# Mutating a nanobody against SAICAR synthase

The target was phosphoribosylaminoimidazole-succinocarboxamide (SAICAR) synthase from Hahella chejuensis, an enzyme of purine biosynthesis. The site combined a largely hydrophobic patch of strands and loop, a stretch rich in charged residues, and a turn carrying a tryptophan.

Target sequence: MQKLEELYSGKAKSIFKTDDADLFVMEFRDDTSAFDGVKKAKLSRKGEVNNKFNAFIMSKLAEAGVPVHFVRLLSERESLVKRLQMIPVECVVRNVAAGSLCRRLGVREGMVLTPPTYELFLKNDELHDPMINEHHARAFGWATDAQLEEMKALTFKVNDILKALFDAAGMTLVDYKLEFGLIDGKVTLGDEFSPDGCRIWDKATGEKMDKDRFRQDLGDVIEYYEEVGRRLGVQF

Starting nanobody: QVQLVESGGALVQPGGSLRLSCAASGFYYIPTYMRWYRQAPGKEREWVAGMIVIIGITSYEDSVKGRFTISRDDARNTVYLQMNSLKPEDTAVYYCNVYARRNYWGQGTQVTVSS

A model of the two together, with the target as the first chain:
């Protein structure tokens, strides 16, 4: 398997073609951004930490029957993934109120959500990923009814698995986002799962252990990413 | 990187046919829309035909309905515009447009319909 030219360069990851048309190399970079690109930095070792974190999480999800694009680690910063035709709808589950939900709905951070909420966002750079609902996605053809139902089912299945995994390791999985794509019409989990894309709090202290440390200038960003991984059993 | 390369523009007689092609490559996200626009001299660019990619629904500007057909070759990631019963008013530069998180435009291909 041979890495070829770069196909896509995102905010924090690069995607490369391979000599197998069904496989890509995902490179995890140190680039970090928040607030739609207004706050930016390079955080040493973030790429390596997130690559290994993602490999661990995707492997756990695959073992539990979630279709994932992840195949294997390739290097400190690279993973082999299956080619997906990415669906432009981001799926978010929130177990505890945090982030933009609090400002949008006027609720306090830390409010436990029973039942958890499910939100959709359109992946649209010009519109800054606006919040949508299932009716918008159907009406504008961003996904089929069947795809939306499967994405929701898989997102909540991920919640059941990971909420328990984090809880057993002394952490609260507050919220997270997932992106899905298609392999031969089958809805498959893509992108990544790392502390860049979720909120994780220490159960005992409430300490933030995720990208909110970058957003809020709390320091020790990558050290806390590593601590999250260490508690889960990630090998760095 | 995303690349869009149009081809097939030509000089044709009224009543003739052309097939335009747009070879699209470098997409990581599924294109949401694949569209054709055209721009006649001194006029604004106007939408001609479009496809909602995931569900395959096509739509057309009123003046081209029944004459133009948009289609796609998924294996080659190429979108086509079959233009039949061409009229002088179809004379324009035709642009391929693909939307996948942001808009991408081709360079355009000239179609001229005249006697």
């Amino acid at each position: 398997m041979q890495k070829l030219e770069e196909l896509y360069s995102g905010k924090a990851k690069s995607i490369f073609k391979t000599d197998d048309a069904d496989l890509f190399v995902m490179e995890f970079r140190d680039d970090t951004s928040a607030f739609d690109g207004v706050k930016k930095a390079k955080l040493s070792r973030k790429g390596e930490v997130n690559n290994k974190f993602n490999a661990f999480i995707m492997s756990k999800l695959a073992e539990a029957g979630v279709p994932v694009h992840f195949v294997r680690l390739l290097s400190e910063r690279e993973s082999l993934v299956k080619r997906l035709q990415m669906i432009p709808v981001e799926c978010v589950v929130r177990n505890v109120a945090a982030g933009s939900l609090c400002r949008r709905l006027g609720v306090r951070e830390g409010m436990v959500l029973t039942p958890p909420t499910y939100e959709l966002f359109l992946k649209n750079d010009e519109l800054h990923d606006p919040m949508i609902n299932e009716h918008h996605a159907r009406a504008f053809g961003w996904a089929t009814d069947a795809q939306l139902e499967e994405m929701k089912a898989l997102t909540f299945k991920v919640n059941d698995i990971l909420k328990a995994l984090f809880d057993a390791a002394g952490m609260t999985l507050v919220d997270y986002k997932l992106e899905f794509g298609l392999i031969d019409g089958k809805v498959t989990l893509g992108d990544e799962f790392s502390p860049d894309g979720c909120r994780i709090w220490d159960k005992a202290t409430g300490e933030k252990m995720d990208k909110d440390r970058f957003r809020q200038d709390l320091g020790d960003v990558i050290e806390y990413y590593e601590e999250v991984g260490r508690r889960l059993g990630v090998q760095f | 990187q995303v690349q869009l390369v149009e081809s097939g523009g030509a000089l044709v007689q009224p009543g003739g046919s052309l097939r335009l092609s747009c070879a699209a490559s470098g997409f990581y996200y599924i294109p949401t829309y694949m569209r054709w626009y055209r721009q006649a001299p001194g006029k604004e660019r106007e939408w001609v035909a479009g496809m909602i990619v995931i569900i395959g629904i096509t739509s057309y500007e009123d003046s081209v309905k029944g004459r133009f057909t948009i289609s796609r070759d998924d294996a080659r990631n190429t979108v086509y515009l079959q233009m039949n019963s061409l009229k002088p008013e179809d004379t324009a530069v035709y642009y391929c447009n693909v939307y996948a998180r942001r808009n991408y435009w081709g360079q355009g291909t000239q179609v001229t319909v005249s006697s």

All structures and binding changes here came from computation, not experiment. Residues are numbered sequentially along each chain, without an antibody numbering scheme. Every mutation was in the nanobody, and each variant was built on the best design so far, the working design, and compared with it.

## 1. Proline 31 to histidine

Pro31, in CDR1, had no steady contact with the target. The way I see it, histidine here was a large predicted loss for binding. The variant could not be placed reliably and was dropped. Proline restricts the backbone, so it may have held its neighbours in position.

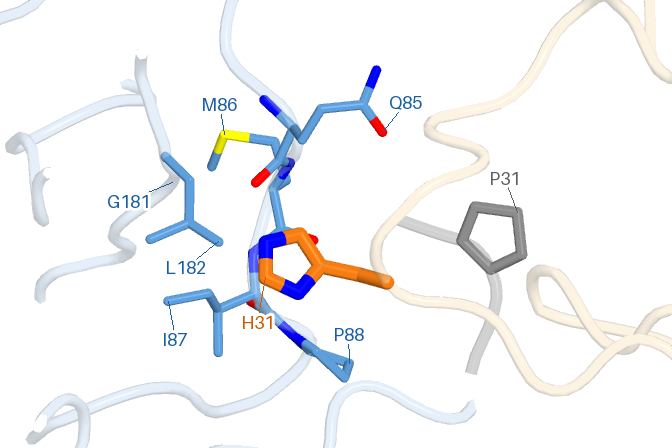
Proline 31 (gray) to histidine (orange), overlaid on the earlier pose, with target residues including Met86, Ile87 and Pro88 in blue. In every panel, a dashed line is a polar contact in that particular model; some don't hold up in repeat predictions, and the text doesn't count them.

## 2. Proline 31 to arginine

The same proline next gave way to a long, positive side chain. Against the working design, this variant lost heavily on predicted affinity. Again no convincing pose emerged. Two different replacements faring alike suggested that loop shape or limited room mattered, and proline stayed.

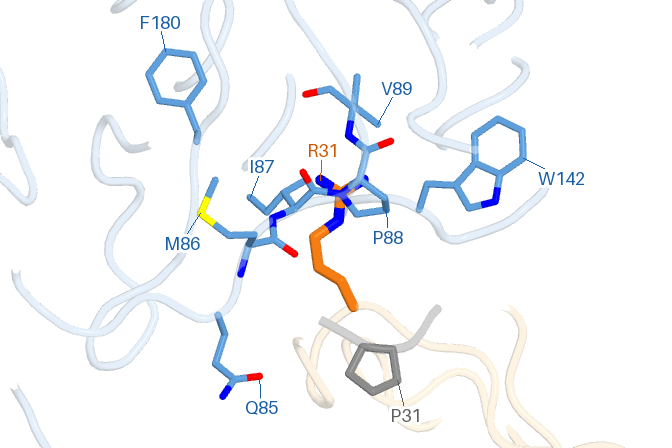
Proline 31 to arginine, overlaid on the earlier pose near target Ile87, Pro88 and Trp142.

## 3. Tyrosine 28 to arginine

Tyr28 of CDR1 lay against target Leu7, Tyr8, Ile15, Phe24 and Met86. In this model, arginine appeared to leave the nanobody far worse at binding, with no dependable pose. A charged group was probably a poor substitute for a ring on so greasy a patch, and tyrosine was retained.

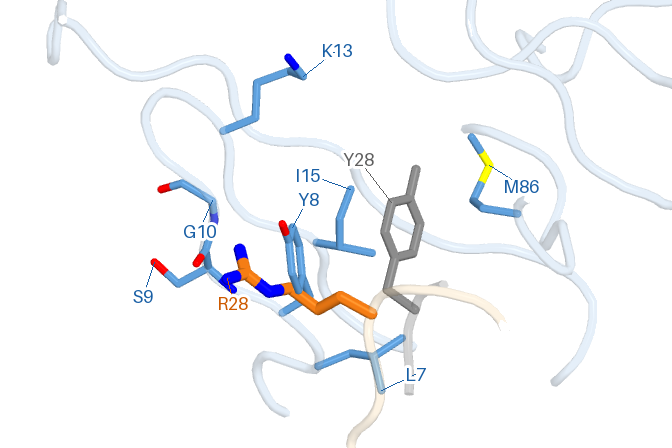
Tyrosine 28 to arginine, overlaid on the earlier pose near target Leu7, Tyr8, Ile15 and Met86.

## 4. Arginine 102 to histidine

Arg102, in CDR3, formed a salt bridge with target Asp125. As I read the prediction, histidine was a loss for binding, and it was set aside. Its pose was uncertain, but a shorter, mostly neutral side chain would be unlikely to preserve that charge pair.

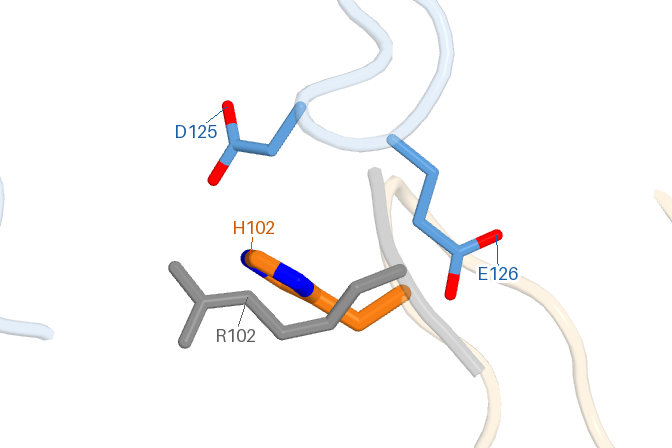
Arginine 102 to histidine, with target Asp125 and Glu126.

## 5. Tyrosine 28 to methionine and isoleucine 54 to tyrosine

Tyr28 covered the hydrophobic patch, while Ile54 of CDR2 only brushed the target from Gly141 to Thr144. Compared with the working design, the double variant lost badly on computed affinity and was discarded. It had no trustworthy pose. Removing the ring at 28 was a plausible cause, though added bulk at 54 could also have contributed.

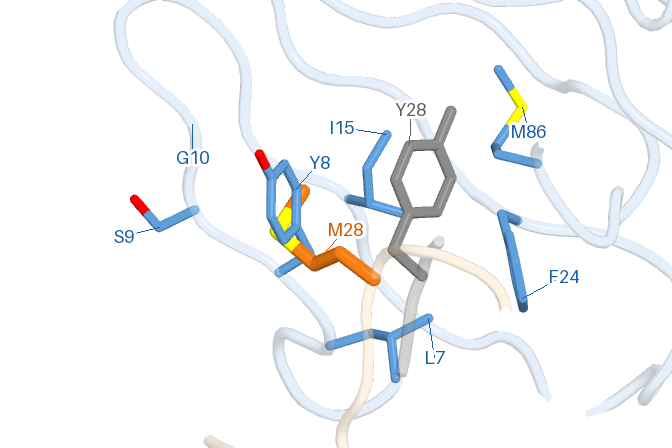
Tyrosine 28 to methionine, overlaid on the earlier pose near target Tyr8, Ile15, Phe24 and Met86.

## 6. Phenylalanine 27 to isoleucine and alanine 100 to serine

Neither Phe27 in CDR1 nor Ala100 in CDR3 touched the target consistently. In this model, the pair appeared to leave the nanobody better at binding, and both were carried forward.

Ile27 grazed target Leu7, while Ser100 made no lasting contact. Elsewhere, Ile54 settled onto target Ala143, and Tyr33 lost its hydrogen bond to target Trp142. The benefit may have come from loop adjustments, but this variant could not separate the two mutations.

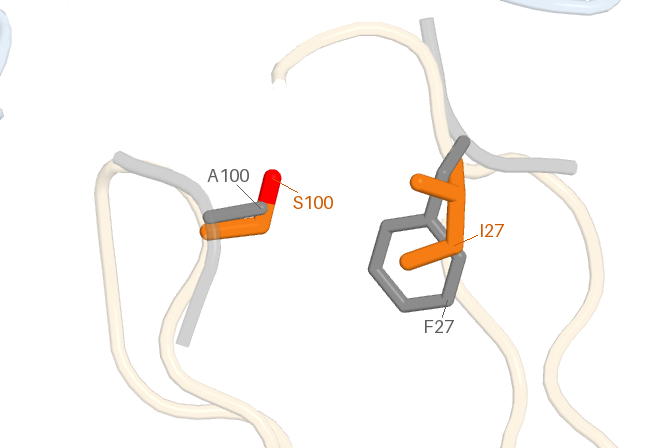
Phenylalanine 27 to isoleucine and alanine 100 to serine, with no target residue close enough to draw.

## 7. Tyrosine 33 to asparagine

Tyr33 of CDR1 now only skimmed target Trp142. To my eye, asparagine was a predicted gain for binding, and it joined the working design. Asn33 had no stable contact itself, but neighbouring Thr32 now met target Pro88. Removing a bulky ring perhaps let the loop sit closer.

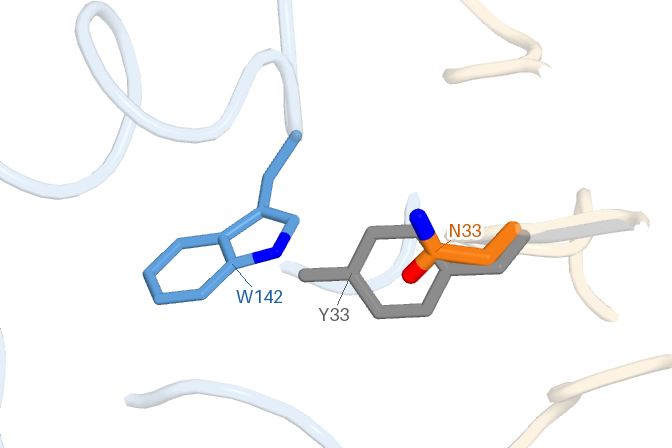
Tyrosine 33 to asparagine, with target Trp142.

## 8. Isoleucine 27 to phenylalanine

Ile27, in light contact with target Leu7, was returned to phenylalanine, leaving Ser100 and Asn33 in place. Against the working design, the reversion lost by a wide margin on predicted affinity, so isoleucine stayed.

Phe27 also grazed target Leu7, but Thr32, Ile54 and Tyr99 lost their packing against target Pro88, Ala143 and Glu126, respectively. Position 27 therefore mattered in this background, probably by influencing how the loops were seated.

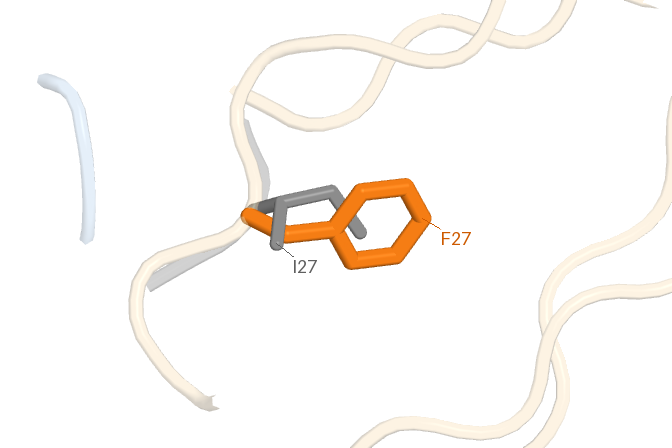
Isoleucine 27 to phenylalanine, with no target residue near enough to show.

## 9. Isoleucine 54 to leucine and isoleucine 55 to glutamate

In CDR2, Ile54 rested on target Trp142 and Ala143, and Ile55 on target Gly141 and Thr144. In this model, the two mutations appeared to make binding much worse, and neither was kept.

Leu54 retained both partners and added target Gly141, whereas Glu55 scarcely reached target Arg138 and Gly141. Tyr99 also lost a hydrogen bond to target Glu126. I suspected the lost hydrophobic packing at 55, although leucine could not be cleared.

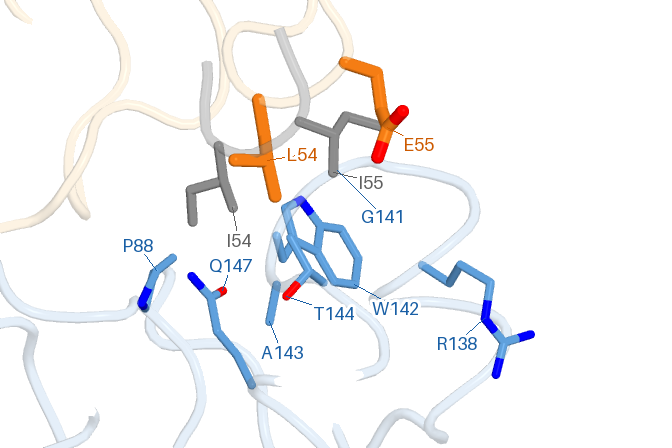
Isoleucine 54 to leucine and isoleucine 55 to glutamate, near target Arg138 and Gly141 through Thr144.

## 10. Arginine 101 to isoleucine

Arg101 of CDR3 hydrogen-bonded to target Tyr8 and held target Asp125 through packing, a salt bridge and a backbone hydrogen bond. It also pressed against the target's similarly charged Lys123. The way I see it, isoleucine was essentially a non-event for predicted binding, and arginine remained.

Ile101 kept the backbone bond and the Lys123 packing. Tyr28 gained contact with target Leu7, while Ile30 and Thr32 lost target Ile87 and Pro88. Relief from charge repulsion may have offset the lost interactions.

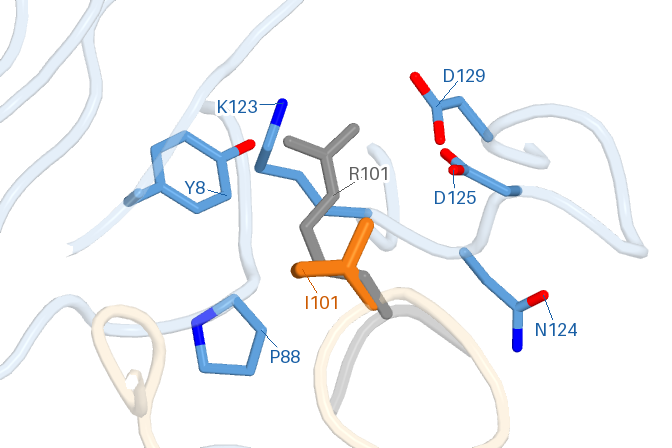
Arginine 101 to isoleucine, near target Tyr8, Lys123 and Asp125.

## 11. Isoleucine 30 to proline

Ile30 of CDR1 nestled among target Gln85, Met86, Ile87 and Leu182, sharing a backbone hydrogen bond with Met86. Against the working design, the proline variant lost heavily on modelled affinity and was rejected. No reliable pose was found. Proline lacks an amide hydrogen and constrains the chain, so it probably disturbed both backbone pairing and packing.

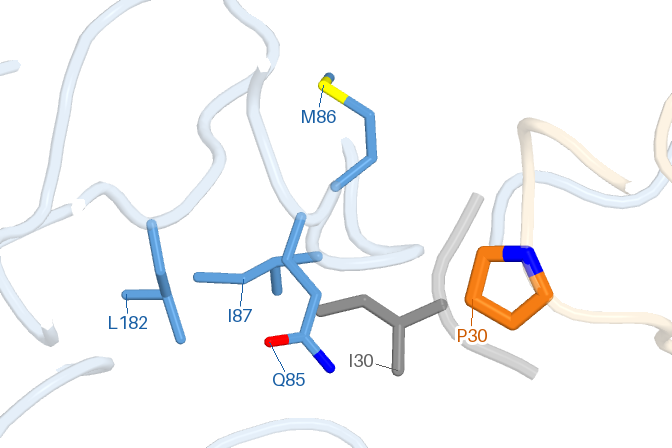
Isoleucine 30 to proline, with target Gln85, Met86, Ile87 and Leu182.

## 12. Isoleucine 55 to serine

Ile55, lying on target Gly141 and Thr144, was now mutated alone. In this model, serine appeared to leave the nanobody worse at binding, and it was not adopted.

Ser55 had no persistent contact. In CDR3, Tyr99 lost its packing and hydrogen bond with target Glu126, while Asn103 gained a hydrogen bond to it. Together with the glutamate variant, this suggested that position 55 needed hydrophobic bulk.

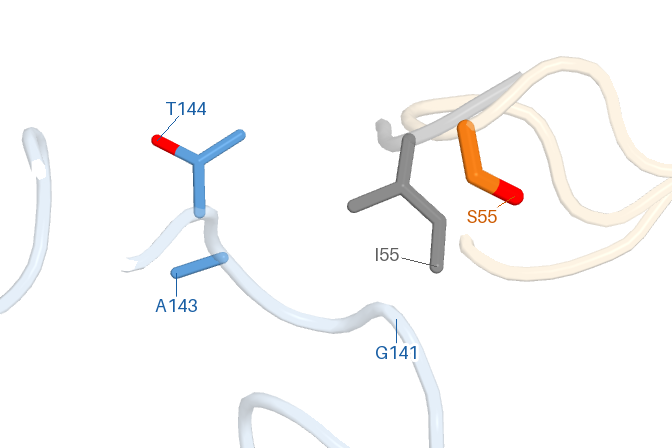
Isoleucine 55 to serine, with target Gly141, Ala143 and Thr144.

## 13. Tyrosine 28 to glycine

Tyr28 now contacted target Tyr8, Ile15, Phe24 and Met86, with a backbone hydrogen bond to Met86. By my reading, glycine was a large computed loss for binding, so tyrosine stayed. The variant found no credible pose, presumably because glycine both uncovered the patch and loosened the loop.

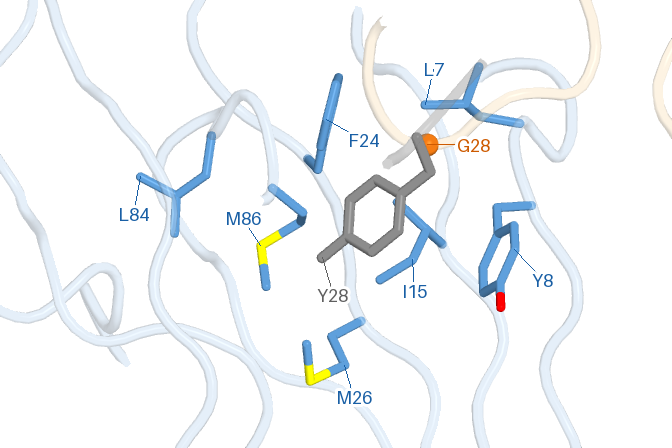
Tyrosine 28 to glycine, overlaid on the earlier pose near target Tyr8, Ile15, Phe24 and Met86.

## 14. Tyrosine 28 to arginine

Arginine again replaced the tyrosine on the hydrophobic patch, this time alongside Ile27, Asn33 and Ser100. Against the working design, the variant lost on predicted affinity and was dropped, though the penalty was smaller than before.

Arg28 preserved the backbone bond and leaned on target Tyr8 and Ile15, but no longer packed against Phe24 or Met86. Tyr29 lost target Tyr8, and Ile54 gained target Pro88. Arginine's aliphatic stem apparently replaced only part of the ring's surface.

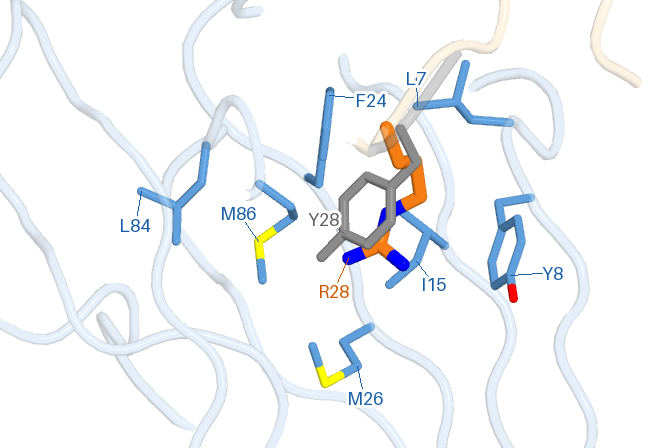
Tyrosine 28 to arginine, near target Tyr8, Ile15, Phe24 and Met86.

## 15. Tyrosine 99 to phenylalanine

Tyr99 of CDR3 lay against target Asn124 and Glu126 and hydrogen-bonded to both. In this model, phenylalanine appeared to leave the nanobody better at binding, and it was kept.

Phe99 retained the packing without those bonds, while Asn103 gained hydrogen bonds to target Glu126, including one involving the backbone. Removing the hydroxyl may have freed that glutamate for a better partner.

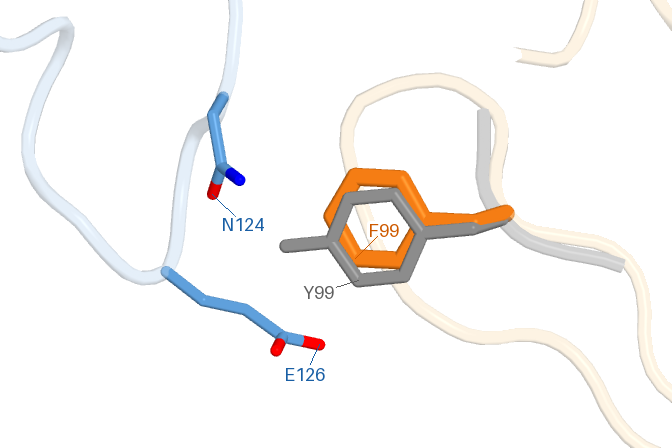
Tyrosine 99 to phenylalanine, with target Asn124 and Glu126.

## What this target wants from a binder

The best design was variant 15, carrying Ile27, Asn33, Phe99 and Ser100. Its predicted binding was far better than that of the starting nanobody, with moderate confidence in the interface.

Final sequence: QVQLVESGGALVQPGGSLRLSCAASGIYYIPTNMRWYRQAPGKEREWVAGMIVIIGITSYEDSVKGRFTISRDDARNTVYLQMNSLKPEDTAVYYCNVFSRRNYWGQGTQVTVSS

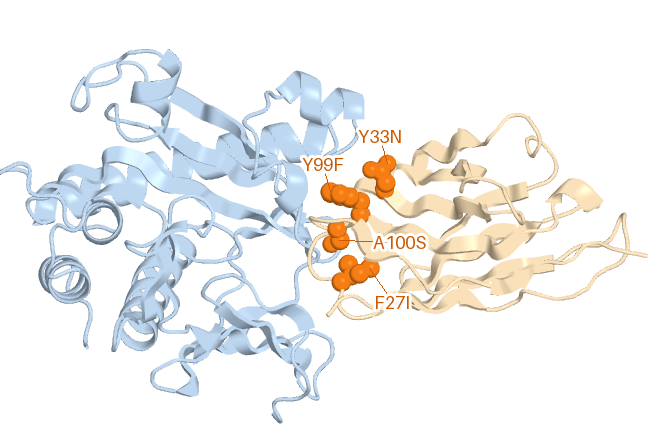
The final complex, with the target pale blue, the nanobody pale orange and side chains that differ from the start as orange spheres.

The predictions favored a CDR1 anchored on the hydrophobic patch, with an aromatic Tyr28 and an aliphatic Ile30 both bonded to the backbone of target Met86. Tyr29, never mutated, added packing and a hydrogen bond to target Glu179. Around this anchor, they preferred isoleucine at 27, proline at 31 and asparagine at 33, despite little direct contact.

In CDR2, they favored hydrophobic side chains at 54 and 55 against the turn around target Trp142, with clearer evidence for 55. In CDR3, they favored phenylalanine at 99 and arginine at 102, opposite target Asp125, with Asn103 bonding to target Glu126. Position 101 accepted arginine or isoleucine, and Ser100 was never tested alone.

The changes predicted to be worth avoiding were removing the ring at 28, restoring phenylalanine at 27, introducing proline at 30, replacing Pro31 with a large residue, making 55 polar and giving up the salt bridge at 102.